# Nanobody substitutions against a Bacillaceae FeS cluster biogenesis domain-containing protein

The nanobody (VHH) covers a surface of this FeS cluster biogenesis domain-containing protein made of strands with hydrophobic and acidic residues, an aromatic loop and part of a helix.

Target: MLSITDAAKTELQKRLNKSETKKFIRLQLRFSCWVKLKLTLDESIHPNDEEIIIDGLHFIIDKTQLHYFNNNQIDYVPDQTGFMEFVAEAV

Starting nanobody: QVQLVESGGGMVQPGGSLRLSCAASGFLISESFMSWVRRAPGKGPEWVSVISNGGDSTSYADSVEGRFTISRDNAKNTLYLQMNSLKPEDTALYYCARIILGESGGYAYWGQGTQVTVSS

The predicted pose of the binder on its target:
């Protein structure tokens, strides 16, 4: 089951409130030189997406990646340089 | 304390096989994204493979796809990398990593590494 912290919820609500058209939170893992979480706002659900609603927030994840997020929690925390970022961590 | 100890490295001829092990303590590998990363002489780290916290999803760098297999034994809290059809370019110090996924690349807890040398 996917969950979010209060810190992540607060920041996501701020970002959604600033957008006129984007209402979905897209989660992706990117495999290039390293494995990265990509969290973006999107205005539409693609055909192969699964939608998960958590605390009123609408997350969308490509079905082929859905199980990477099982038993994970999305948090909003500082990185090594102090800039805030979203992370996914198994719980 | 999170601790990762790699073993199983050594010298092998091209075309040979090795199995690397990573004994984890201080956390459960069954609840973590785990990865193998390697560092060839004079180069930066190169991601090799990842296994999801559920263990049902794996991914590999193109350079090792079809030759390497990541796996784990949850009862022993141990991660494995089976390396087949080894090539000289696979020569590297191999690290086991626990990964927290983040937008800026996240971060990892690393072991000390185990050396793999493929003789030419």
């Amino acid at each position: 089951m996917l969950s979010i912290t209060d810190a992540a919820k607060t920041e996501l609500q701020k970002r959604l409130n600033k957008s006129e058209t984007k209402k979905f939170i897209r989660l992706q893992l990117r495999f290039s030189c390293w494995v990265k979480l990509k969290l973006t706002l999107d205005e539409s659900i693609h055909p192969n997406d699964e939608e998960i609603i958590i605390d009123g927030l609408h997350f969308i994840i490509d079905k082929t990646q859905l199980h990477y997020f099982n038993n994970n929690q999305i948090d909003y925390v500082p990185d090594q340089t102090g800039f805030m970022e979203f992370v996914a961590e198994a719980v | 304390q999170v601790q990762l100890v790699e073993s199983g490295g050594g010298m092998v001829q091209p075309g040979g096989s090795l199995r690397l092990s990573c004994a984890a303590s201080g956390f459960l590998i069954s609840e973590s994204f785990m990865s193998w990363v390697r560092r060839a002489p004079g180069k930066g780290p190169e991601w090799v493979s990842v296994i999801s916290n559920g263990g049902d999803s794996t991914s590999y760098a193109d350079s090792v796809e079809g030759r390497f297999t990541i796996s784990r034994d949850n009862a022993k809290n141990t991660l494995y990398l089976q390396m087949n059809s080894l090539k000289p370019e696979d020569t590297a110090l191999y690290y086991c990593a626990r990964i927290i996924l983040g937008e800026s690349g996240g971060y990892a807890y690393w072991g000390q590494g185990t050396q793999v040398t493929v003789s030419s």

Structures and effects on binding are all computed, with no experiment behind them. Numbering is sequential along each chain.

Initially, the binder's CDR3 makes backbone hydrogen bonds with target L37, F86 and A88. CDR1 and CDR2 meet the target helix at H67 and Y68, while the framework covers target F31, W34 and V35. Each trial modifies the incumbent, the best design so far.

## F33M and E103I

Predicted affinity falls with F33M and E103I. In the incumbent, binder F33 rests against target Y68, and binder E103 hydrogen-bonds to target E85 and F86. The variant cannot be placed reliably, so the cause is unresolved.

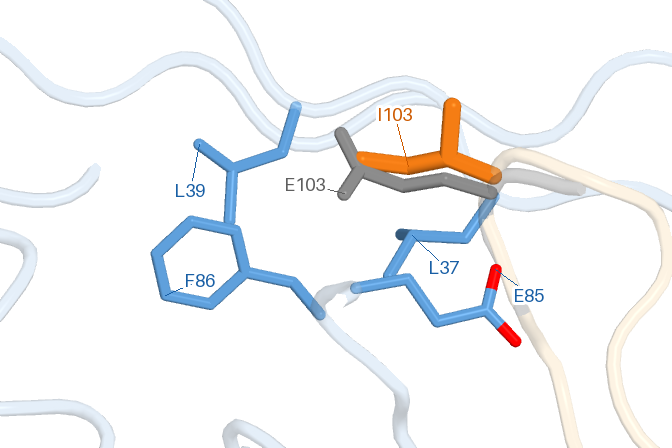
E103I (old side chain gray, new orange) is shown with target L37, L39, E85 and F86 (blue). Throughout, dashed lines are the polar contacts of just the one model drawn; only those that persist from model to model count as bonds in the text.

## L101S

L101S is predicted to be harmless, and the incumbent stays. Serine loses leucine's contact with target L29 but keeps target V35 and the backbone bond to A88. Binder F33 spreads onto target L29, F31 and V35, perhaps compensating, while binder W47 and N53 lose contacts.

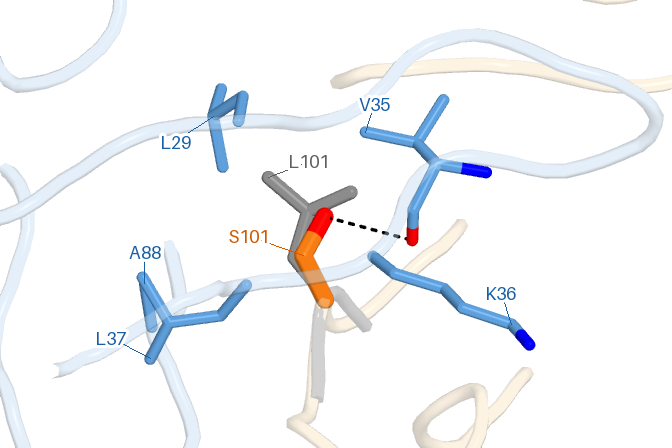
L101S is shown with target L29, V35 and A88.

## F33L and E103Y

Together, F33L and E103Y are predicted to be harmful. They remove the ring lying against target Y68 and add a bulky one near target F86. No dependable pose shows which matters.

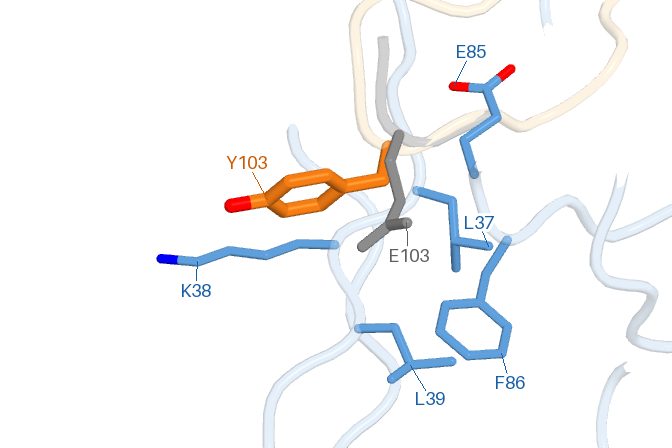
E103Y is shown with target L37, E85 and F86.

## I100D and L101K

With I100D and L101K, predicted affinity falls. Aspartate may repel target E89, which the isoleucine touches, and lysine brings charge toward hydrophobic target L29 and V35. Both ideas are inferences, since the variant's placement is uncertain.

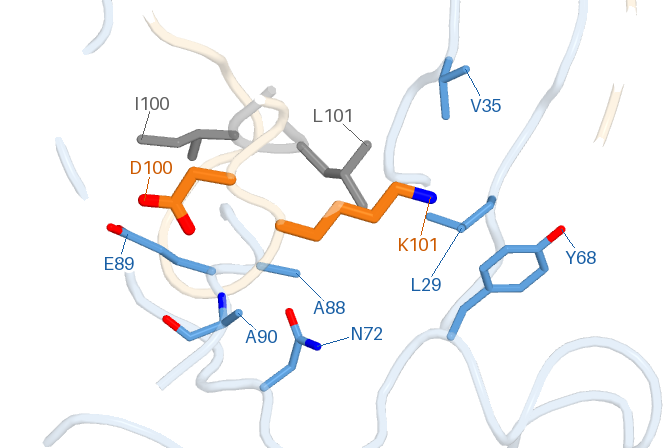
I100D and L101K are laid onto the earlier design's pose, beside target L29, V35 and E89.

## L101F and S104R

L101F with S104R leaves predicted affinity about level, and neither is kept. The original leucine touches target L29 and V35, and the serine hydrogen-bonds to target E85. The model is too uncertain to say what replaces these contacts.

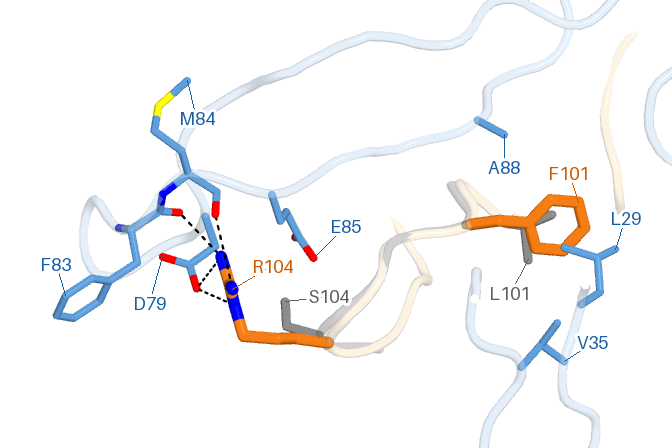
L101F and S104R appear with target L29, V35, D79 and E85.

## F33Y and E103Q

The pairing of F33Y and E103Q lowers predicted affinity. Both are conservative, adding a hydroxyl near target Y68 and removing a charge near target E85, yet no reliable pose emerges. Their effects cannot be separated.

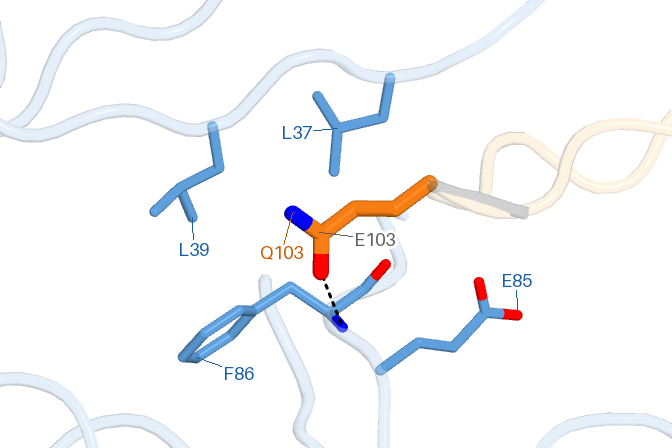
E103Q appears with target L37, L39, E85 and F86.

## E31N and G102T

Predicted affinity rises with E31N and G102T, and both enter the incumbent. Where glutamate only grazes target A90, binder N31 hydrogen-bonds to the backbone of target V91. Shedding a negative charge may suit this spot near the target's C terminus. Binder T102 keeps the backbone bond to target L37 and adds contact with target V87. Binder F33 also gains target L29, F31 and V35, as binder W47 leaves the latter two.

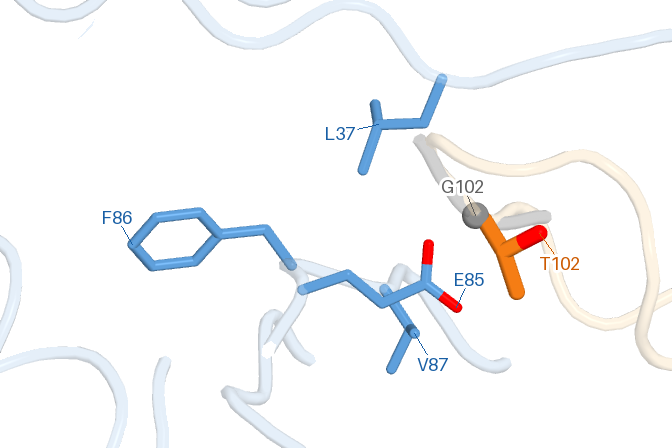
G102T is shown with target L37 and V87.

## T102G

The reversion T102G is predicted to be harmless, though the incumbent keeps threonine. Contact with target V87 disappears while the backbone bond to target L37 persists. This suggests that E31N supplies most of the preceding gain.

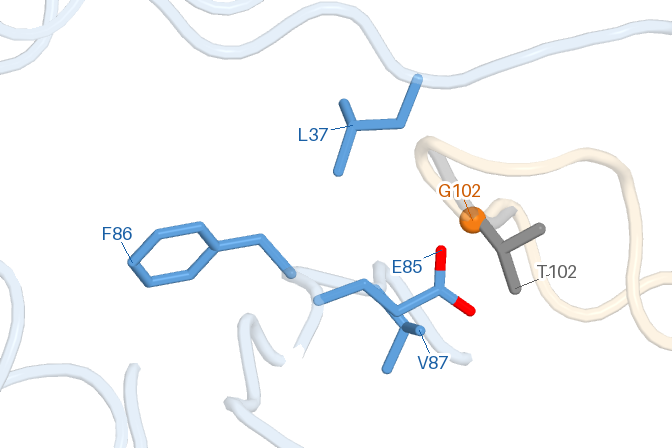
T102G is shown with target L37 and V87.

## E103M and S104R

Predicted affinity holds steady under E103M and S104R, so the incumbent stands. Methionine removes a like charge beside target E85 and reaches target L37 and L39, but gives up hydrogen bonds to target F86. Arginine trades serine's side-chain bond to target E85 for a salt bridge with target D79 and a bond to the target F83 backbone. Gains and losses may cancel.

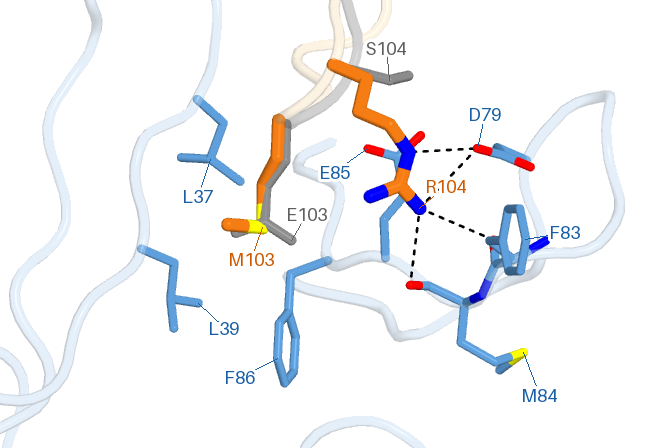
E103M and S104R appear with target L37, L39, D79, E85 and F86.

## I100F and E103R

I100F and E103R make predicted affinity fall sharply. Binder I100 lies across target V87 and E89, where a rigid ring may fit poorly, and arginine might disturb the pairing with target F86. Without a credible pose, neither explanation can be checked.

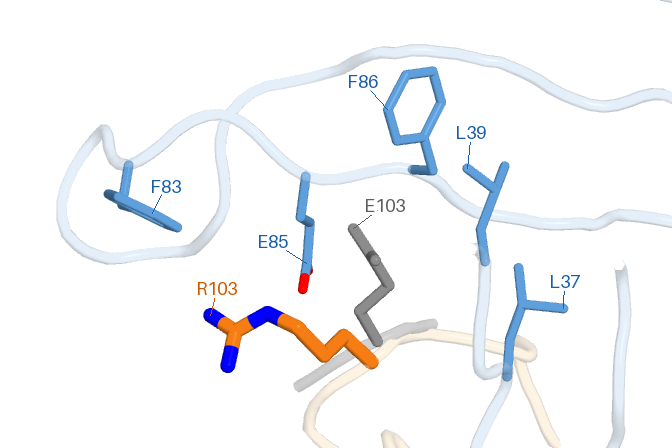
E103R is shown with target F83, E85 and F86.

## N31V and G105Y

N31V with G105Y is predicted to be harmful. Valine touches target A90 but cannot make asparagine's hydrogen bond to target V91. Tyrosine finds no lasting partner where glycine skims target W34 and K36. Either the lost bond or lost loop flexibility could be responsible.

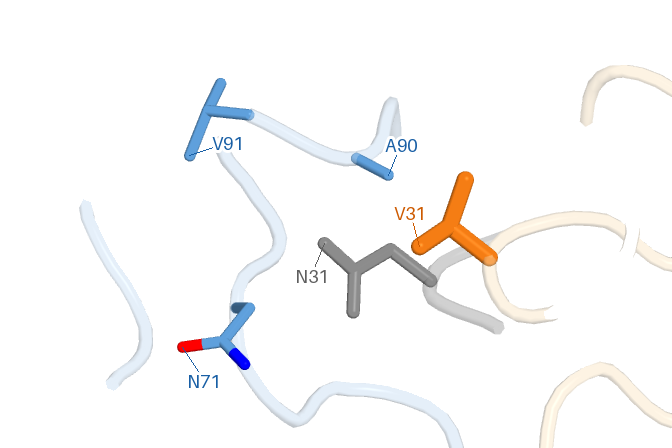
N31V is shown with target N71, A90 and V91.

## D56Y and S104K

Predicted affinity falls after D56Y and S104K. Tyrosine stays against target H67 but loses aspartate's hydrogen bond to it. Lysine exchanges a side-chain bond to target E85 for a salt bridge with target D79. Arginine makes a similar exchange in a neutral trial, which tentatively implicates D56Y.

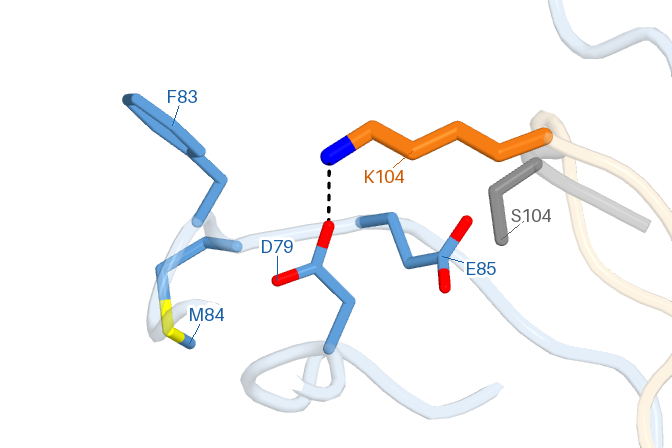
S104K appears with target D79 and E85.

## S57A and G106F

S57A and G106F are predicted to be harmless together, and the incumbent is unchanged. Alanine gives up serine's hydrogen bond and packing with target Y68 and instead touches target F31, possibly an even trade. The phenylalanine makes no persistent target contact.

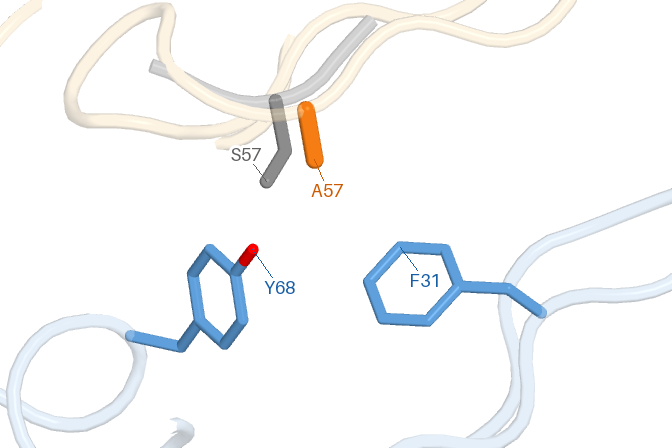
S57A appears with target F31 and Y68.

## Y107R

Y107R is predicted to be helpful and is carried forward. Tyrosine has no stable partner, whereas the long, flexible arginine donates a hydrogen bond to the backbone of target P78. Its charge plausibly suits nearby target D79 and E85. Binder Y109 also gains a bond to target E89.

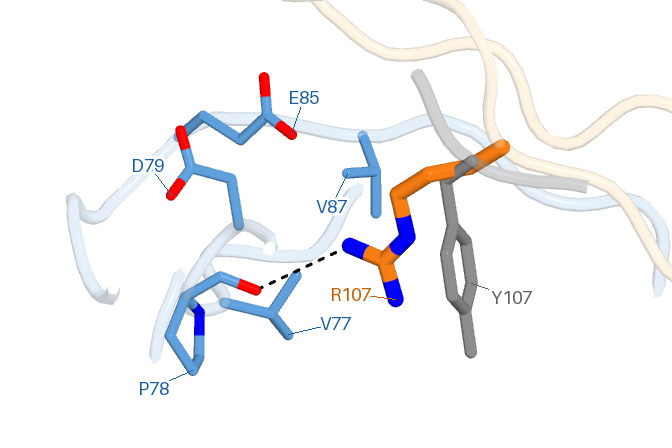
Y107R is shown with target P78, D79 and E85.

## F33H

On its own, F33H lowers predicted affinity. Phenylalanine contacts target L29, F31, V35 and Y68. Histidine retains only Y68 among these, adding hydrogen bonds to its backbone and to target N72, while binder N53 and R98 lose bonds. Polar contacts seem a poor replacement for filling this hydrophobic patch, consistent with the earlier losses in pairs that replace binder F33.

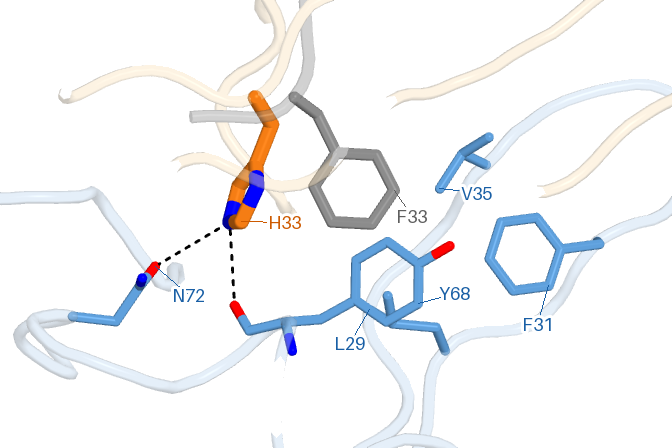
F33H is shown with target L29, F31, V35, Y68 and N72.

## R98F and I99W

A large fall in predicted affinity follows R98F and I99W. Phenylalanine cannot reproduce arginine's salt bridge with target E89 or its bond to the target A90 backbone. Tryptophan may crowd target W34, which isoleucine touches. The variant has no trustworthy pose to distinguish these costs.

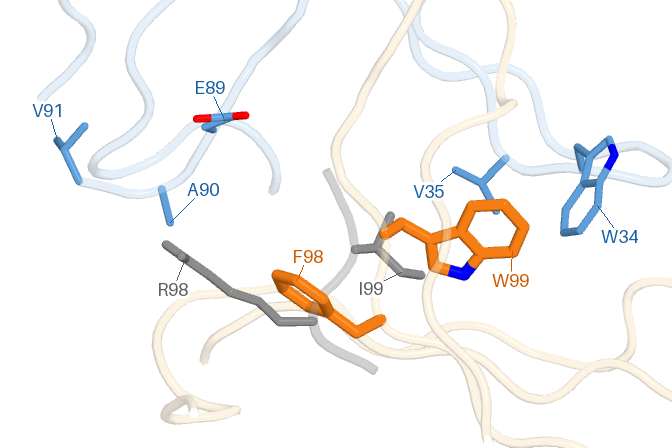
R98F and I99W appear with target W34, E89 and A90.

## L101I and G106F

Predicted affinity rises sharply with L101I and G106F, giving a new incumbent. Isoleucine keeps target L29, V35 and the backbone bond to A88, while its packing shifts from A88 to K36 and L37. Its β-branched shape may favor strand pairing. Phenylalanine settles onto target W34 and V35, where glycine hardly reaches. Because G106F makes no such contact alongside S57A, its role probably depends on context; neither substitution is tested alone.

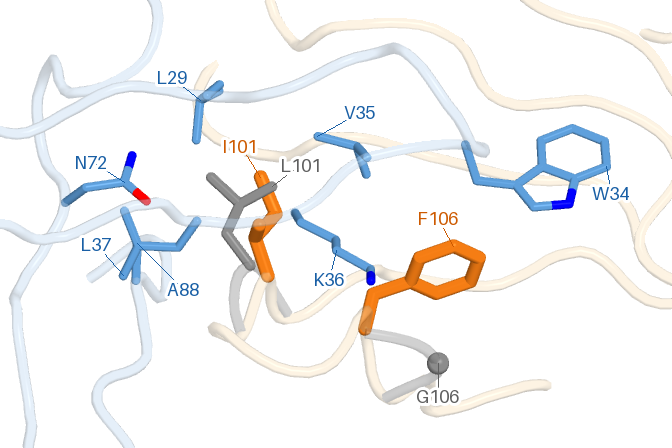
L101I and G106F appear with target L29, W34, V35, K36 and L37.

## S52T

S52T is predicted to be harmful. Both serine and threonine sit against target Y68, so the contacts do not explain why an extra methyl group is costly in CDR2.

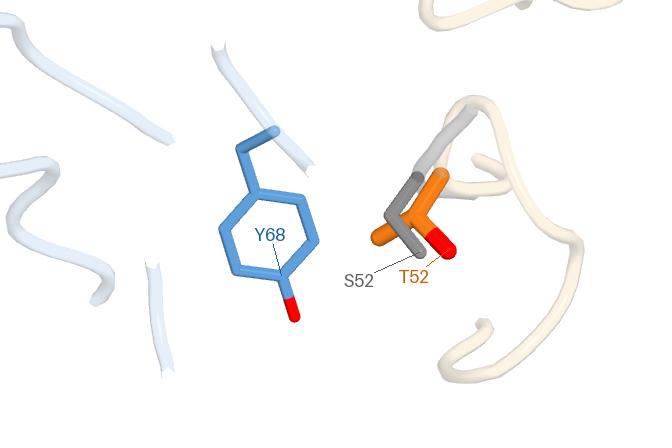
S52T is shown with target Y68.

## L28T and G54T

L28T and G54T raise predicted affinity, and both are kept. Binder T54 gains contact with target H67, while position 28 in CDR1 has no steady partner before or after. Binder N31 and N53 lose hydrogen bonds and R98 loses its salt bridge, so the contacts explain the gain only partly.

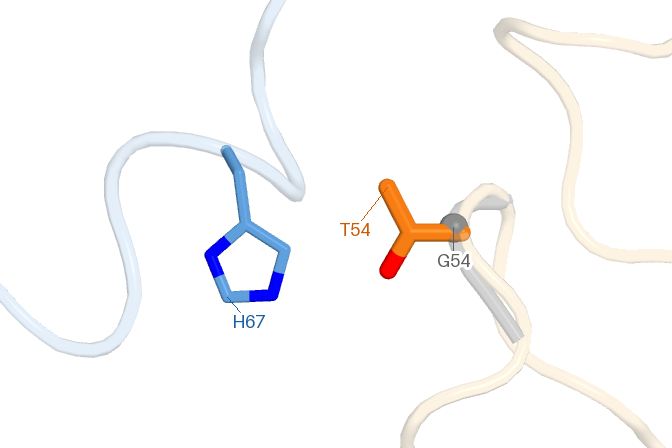
G54T is shown with target H67.

## L28T, E31N, G54T, L101I, G102T, G106F and Y107R combined

The best design carries these substitutions, with a confidently modelled interface and predicted affinity far above that of the start.

Final nanobody: QVQLVESGGGMVQPGGSLRLSCAASGFTISNSFMSWVRRAPGKGPEWVSVISNTGDSTSYADSVEGRFTISRDNAKNTLYLQMNSLKPEDTALYYCARIIITESGFRAYWGQGTQVTVSS

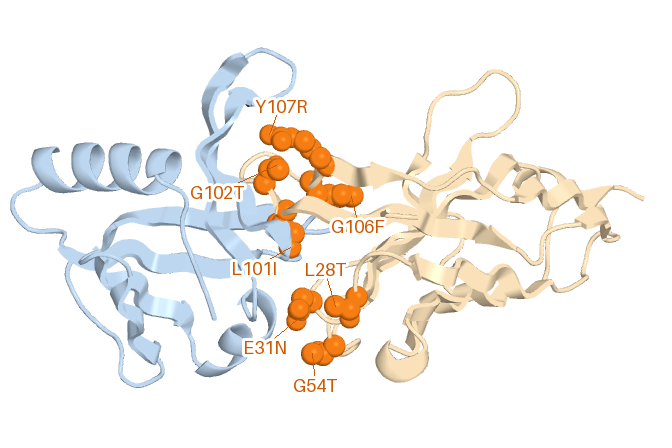
The final complex shows the target in pale blue, the binder in pale orange and the changed side chains as orange spheres.

The predictions favor a CDR3 whose backbone at positions 101–103 pairs with target A88, L37 and F86. Around it, they favor hydrophobic side chains: binder F33 and I101 over target L29 and V35, and binder F106 against target W34. At the edges, they favor a neutral hydrogen-bonding residue at binder position 31 and arginine at 107, which finally forms a salt bridge with target E85. Compact polar residues, binder S52, T54 and D56, line the target helix.

Binder position 102 accepts glycine or threonine, and variants adding a salt bridge from 104 show no net predicted gain. The predictions disfavor histidine at 33 and threonine at 52. On the evidence of paired substitutions only, they also disfavor the other replacements tried for F33, charges at 100 and 101, and aromatic bulk at 98–100.